Scientist: The target is the ferrous iron transporter FeoA-like domain-containing protein.

Its sequence is: MTLDLAVRGQKIEVVKIPDANIRAQAIRLGIYEGAQLICSEKLPAGPIILQNRMQEIAIGRNLAKKISIKAV

The starting nanobody is: ELQLVESGGGLVQAGGSLTVSCAASGFFLGNFIMHWSRQAPGKERELVATINSFGSIYYADTVKGRFTISRDNAKNTLYLQMNSLKPEDTAMYYCARWGALGKGREYWGQGTQVTVSG

Predicted complex (target, then binder):
């Protein structure tokens, strides 16, 4: 499934981030293939908020549609 | 150095109003999704309101119709106007920015206490 389909409170694992530039930027924020994160918020018509132990990161819906995830 | 500094908290009677402010330094808050979140003792932190770089606003259902988020980009300051306050609004109120790809990590202020009596 893709990240834009995650629901609030869901624990997810990142499966694939296809764009190499996006992958490099995401690593600094703790978002990488195999990372386990929580969807902490899903704003109506707005970003998906991902939480790791250190911070929350806003991911826009267009980008979220390109990120493959699985339920954990 | 990046900082978020909240102010304006205090003790207020139920039904009263209060505005809290957040001064940002070291970055332009208009480039980020900014939010107010709150944490009451013994409870998880909850999202209160957001404003994005385009000015689109979201409110949690628990505060919708009573609270107003706004910002002044010229002063690099975020506001939360709180009306019709209830004892359950008692919490530490935090100003924060979410991290974003290509724009940097999250930052949080130290918080300002709002206490609603009655």
């Amino acid at each position: 499934m893709t990240l834009d389909l995650a629901v609030r409170g869901q624990k997810i694992e990142v499966v694939k981030i296809p764009d190499a530039n996006i992958r490099a930027q995401a690593i600094r924020l703790g978002i990488y293939e195999g990372a386990q994160l929580i969807c902490s918020e899903k704003l109506p018509a707005g970003p998906i908020i991902l939480q790791n132990r250190m911070q929350e990161i806003a991911i826009g819906r267009n980008l979220a549609k390109k990120i493959s995830i699985k339920a954990v | 150095e990046l900082q978020l500094v909240e102010s304006g908290g205090g003790l207020v009677q139920a039904g009263g109003s209060l505005t809290v402010s957040c001064a940002a330094s070291g970055f332009f808050l208009g480039n980020f999704i900014m939010h107010w979140s709150r944490q009451a003792p013994g409870k998880e932190r909850e999202l209160v309101a957001t404003i994005n770089s385009f000015g689109s606003i979201y409110y949690a259902d628990t505060v919708k119709g009573r609270f107003t988020i706004s910002r002044d980009n010229a002063k690099n300051t975020l506001y939360l106007q709180m009306n019709s306050l209830k004892p359950e609004d008692t919490a530490m109120y935090y100003c924060a920015r979410w991290g974003a790809l290509g724009k940097g990590r999250e930052y949080w202020g130290q918080g300002t206490q709002v206490t609603v009596s009655g």

Colleague: All structures and binding effects here are computed, not measured.

Scientist: True or false: with A100E in CDR3, the nanobody no longer binds as well as the starting sequence.

Colleague: False; it is predicted to bind better. Alanine and glutamate both only graze target L29, I57 and A58. However, binder W98 gains packing against target A58, and binder L101 against target Q25, so the benefit may come from how the loop settles. This mutant becomes the parent sequence.

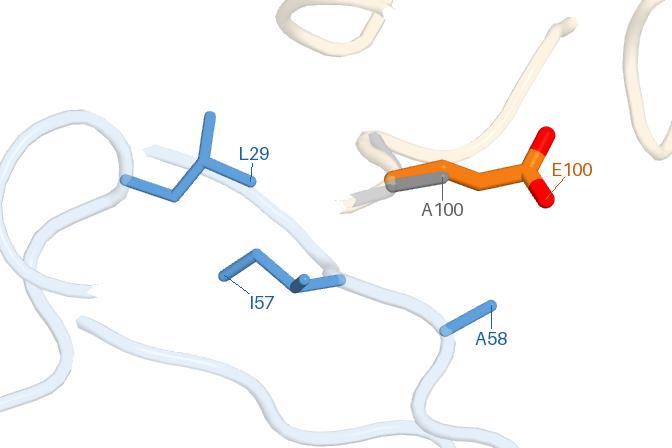
A100E beside target L29, I57 and A58, with the old side chain gray, the new one orange and target residues blue. Only one of the repeated predictions is pictured each time, with dashes for its possible hydrogen bonds; the text counts only contacts that most of the models share.

Scientist: Tell me whether G99Q, next door, affects binding.

Colleague: It seems to: predicted binding weakens sharply. The glycine makes backbone-to-backbone hydrogen bonds with target strand residues E56 and A58, while the mutant has no reliable pose. So close an approach probably leaves little room for a side chain.

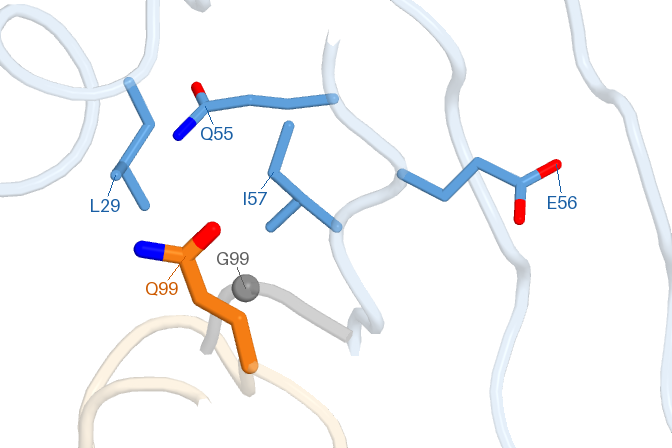
G99Q with target L29, Q55, E56 and I57.

Scientist: Explain what L101F in CDR3 does to binding.

Colleague: It greatly impairs predicted binding. Leucine rests against Q25, A26 and L29 on a target helix. With phenylalanine the binder cannot be placed confidently, perhaps because a rigid ring fits that surface less well than a smaller, branched side chain.

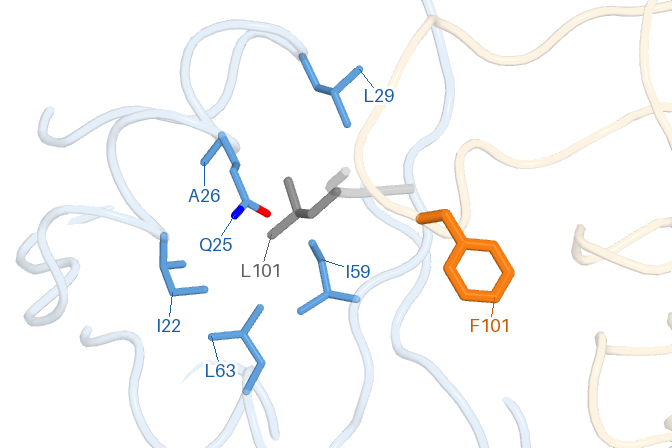
L101F laid onto the parent sequence's pose, with target I22, Q25, A26, L29, I59 and L63.

Scientist: If the CDR3 mutant G104L were made, would it lose grip on the target?

Colleague: Yes, its grip is expected to loosen considerably. Glycine only brushes target L29, yet leucine leaves the bound arrangement uncertain. That faint contact explains little; the loop may need glycine's backbone freedom.

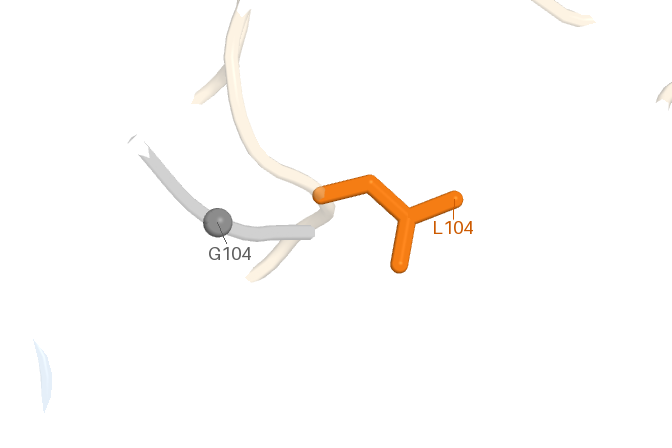
G104L, with no target residue close enough to draw.

Scientist: True or false: with F32H in CDR1, the nanobody binds less well than the parent sequence.

Colleague: False; modelled binding improves, and the mutation is carried forward. Histidine is more polar than phenylalanine, but neither touches the target steadily, so the contacts don't explain the gain.

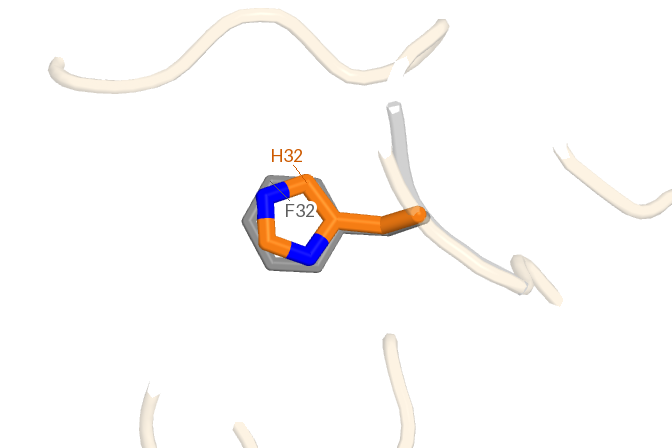
F32H, with no target residue near enough to show.

Scientist: Does G104S affect how the nanobody binds?

Colleague: Apparently so: computed binding is much weaker. Glycine's light touch on target L29 gives way to an unresolved pose. Since even small, polar serine fares badly, losing glycine may matter more than adding bulk.

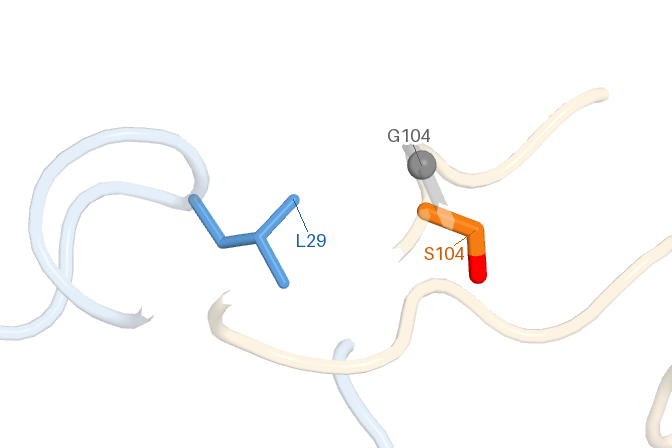
G104S laid onto the parent sequence's pose, with target L29.

Scientist: What does G102L in CDR3 do to binding?

Colleague: It impairs predicted binding. Leucine packs against target Q25, which glycine only skims in the parent sequence. A greasy side chain beside a polar glutamine may not repay the loss of flexibility.

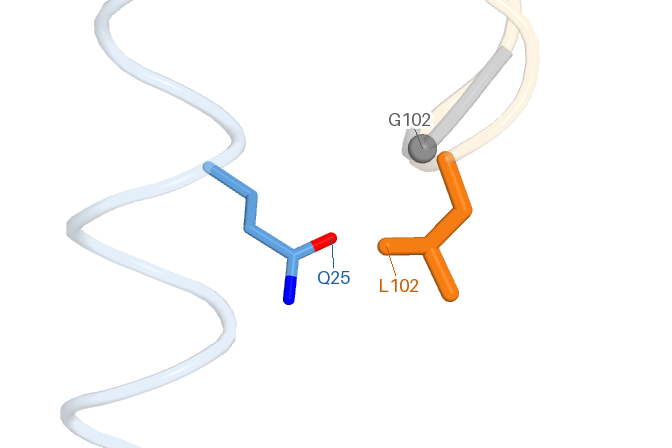
G102L with target Q25.

Scientist: Would a W98I mutant, also in CDR3, lose its grip?

Colleague: Yes, its modelled grip is far looser. Tryptophan lies across target strand residues L43, I49, E56 and A58 and hydrogen-bonds to E56. Isoleucine offers neither the broad ring nor its hydrogen-bond donor, and no dependable pose emerges.

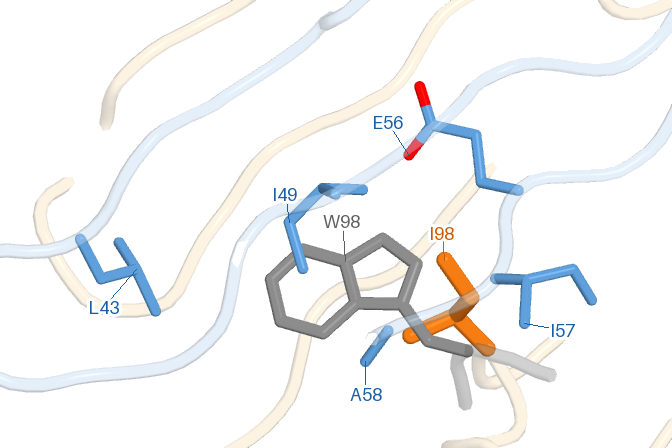
W98I with target L43, I49, E56, I57 and A58.

Scientist: True or false: with W98F, binding falls short of the parent sequence.

Colleague: True, it is predicted to bind far less well, with no trustworthy placement. An aromatic ring alone seems insufficient. Tryptophan's reach over target L43 and I49, its bond to target E56, or both may be needed.

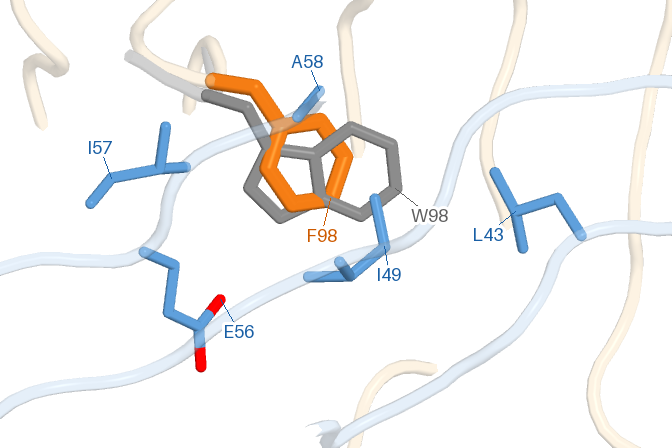
W98F with target L43, I49, E56, I57 and A58.

Scientist: Tell me whether G99H changes binding.

Colleague: It seems to: computed binding drops steeply. Where glycine pairs with the backbone of target E56 and A58, histidine yields no convincing complex. As with glutamine, crowding is a plausible cause.

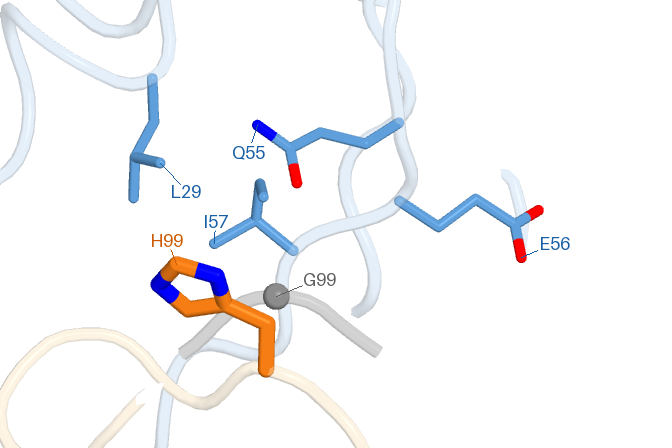
G99H with target L29, Q55, E56 and I57.

Scientist: Explain the effect of E100F.

Colleague: It severely impairs modelled binding. Glutamate sits lightly against target L29, I57 and A58, whereas the mutant's position is uncertain. Despite those hydrophobic neighbours, the site may not accommodate a bulky ring.

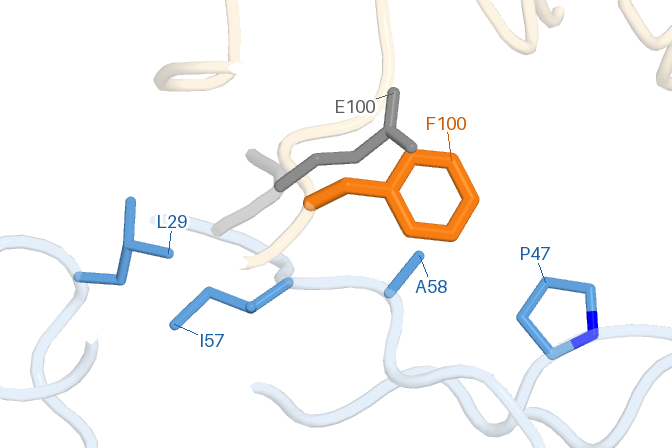
E100F with target L29, P47, I57 and A58.

Scientist: If Y58W were made in CDR2, would the binder lose its hold?

Colleague: Yes, its hold is predicted to slacken greatly. Tyrosine nestles against target L43 and P44, nonpolar partners that suit a ring. Tryptophan gives no reliable pose, possibly because it is too wide for that spot.

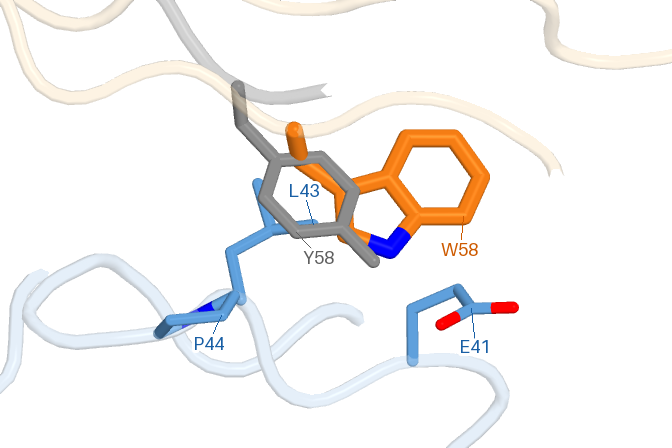
Y58W with target E41, L43 and P44.

Scientist: True or false: with E106S in CDR3, the nanobody no longer binds as well as the parent sequence.

Colleague: False; it is predicted to bind far better. Glutamate packs against target Q55 but brings its negative charge near target E56. Serine keeps the backbone hydrogen bond to Q55 and the bond to E56's backbone, and now packs against E56. Relief of charge repulsion is the likely benefit. This mutant becomes the parent sequence.

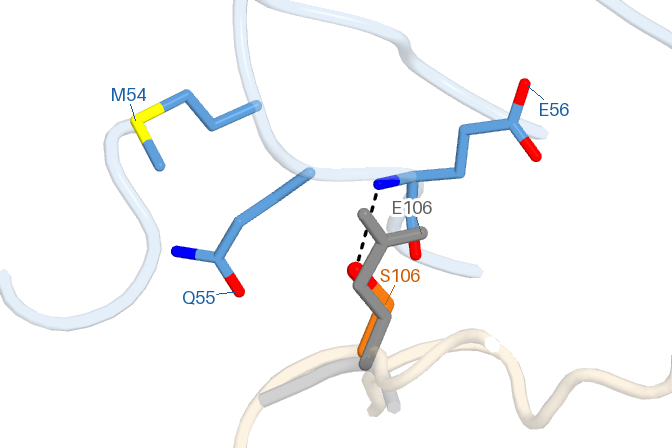
E106S with target M54, Q55 and E56.

Scientist: Tell me whether E100Y affects binding.

Colleague: It appears to: predicted binding weakens greatly. Unlike the lightly touching glutamate, tyrosine presses against target P47 and A58, and binder I33 also meets P47. But binder W98 loses its packing with target A58, while binder G99 and S106 lose backbone hydrogen bonds to target E56 and Q55, respectively. The ring seems to pull CDR3 out of alignment.

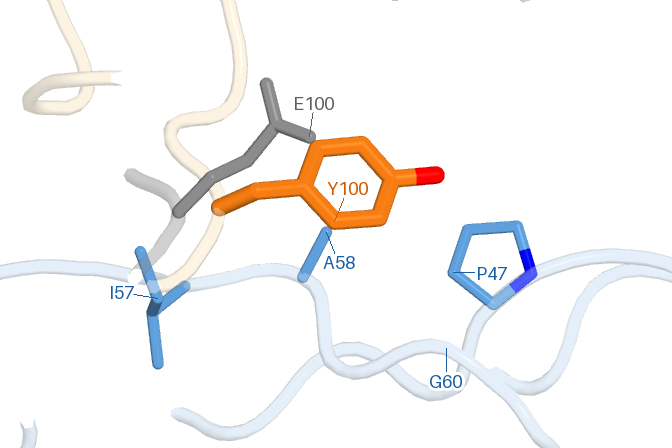
E100Y with target P47, I57, A58 and G60.

Scientist: Explain what L101W does to binding.

Colleague: It strongly impairs computed binding. In the parent sequence, leucine contacts target Q25 and A26; tryptophan adds target I22, L29, I31, I59 and L63. The wider contact doesn't explain the loss, though the phenylalanine mutant also suggests that large rings fit poorly here.

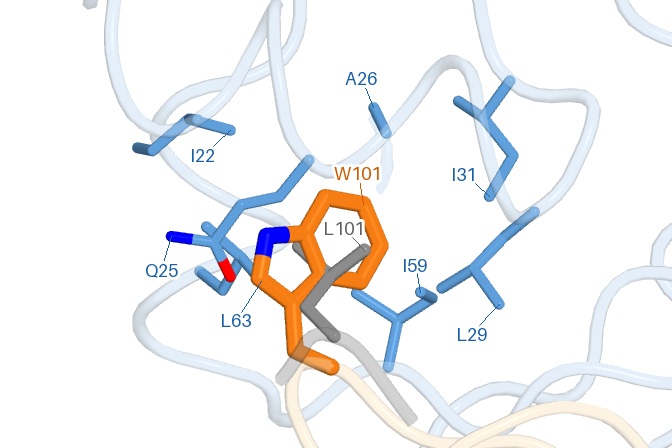
L101W with target I22, Q25, A26, L29, I31, I59 and L63.

Scientist: Would the G104Q mutant lose grip on the target?

Colleague: Yes, its predicted grip is much looser. Glycine's slight contact with target L29 disappears, and glutamine finds no steady partner, although binder S106 gains a hydrogen bond to target Q55. Together with leucine and serine, this points to a loop shape that favors glycine.

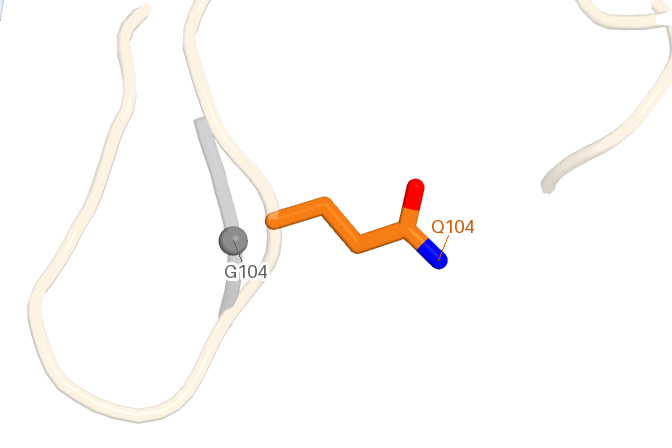
G104Q, with no target residue close enough to draw.

Scientist: Which sequence ranks best overall?

Colleague: The one carrying F32H, A100E and E106S, which has a confidently modelled interface and is predicted to bind far better than the start.

Its sequence is: ELQLVESGGGLVQAGGSLTVSCAASGFFLGNHIMHWSRQAPGKERELVATINSFGSIYYADTVKGRFTISRDNAKNTLYLQMNSLKPEDTAMYYCARWGELGKGRSYWGQGTQVTVSG

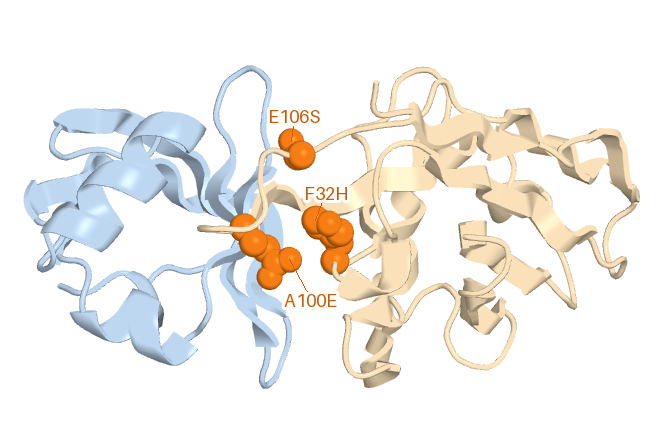
The final complex, with the target pale blue, the binder pale orange and the side chains changed by F32H, A100E and E106S as orange spheres.

Scientist: What does this target want from a binder?

Colleague: The predictions favor a CDR3 fitted closely to the target strand from E56 to A58. On the binder, that means tryptophan at 98 for packing and hydrogen bonding, glycine at 99 for backbone pairing, and a small, neutral serine at 106 beside target Q55 and E56. Binder L101 and G102 meet the target helix around Q25, and binder R105 leans on target Q55.

Outside CDR3, binder Y58 covers target L43 and P44. Framework R45 forms a salt bridge with target E56, and framework L47 rests on target E41, though no mutant tests either.

The predictions also prefer glutamate at binder position 100, histidine at 32 and glycine at 104, despite little or no contact. They disfavor negative charge at 106, aromatic rings at 100 or 101, a larger ring at 58, smaller side chains at 98, and replacing the glycines at 99, 102 or 104.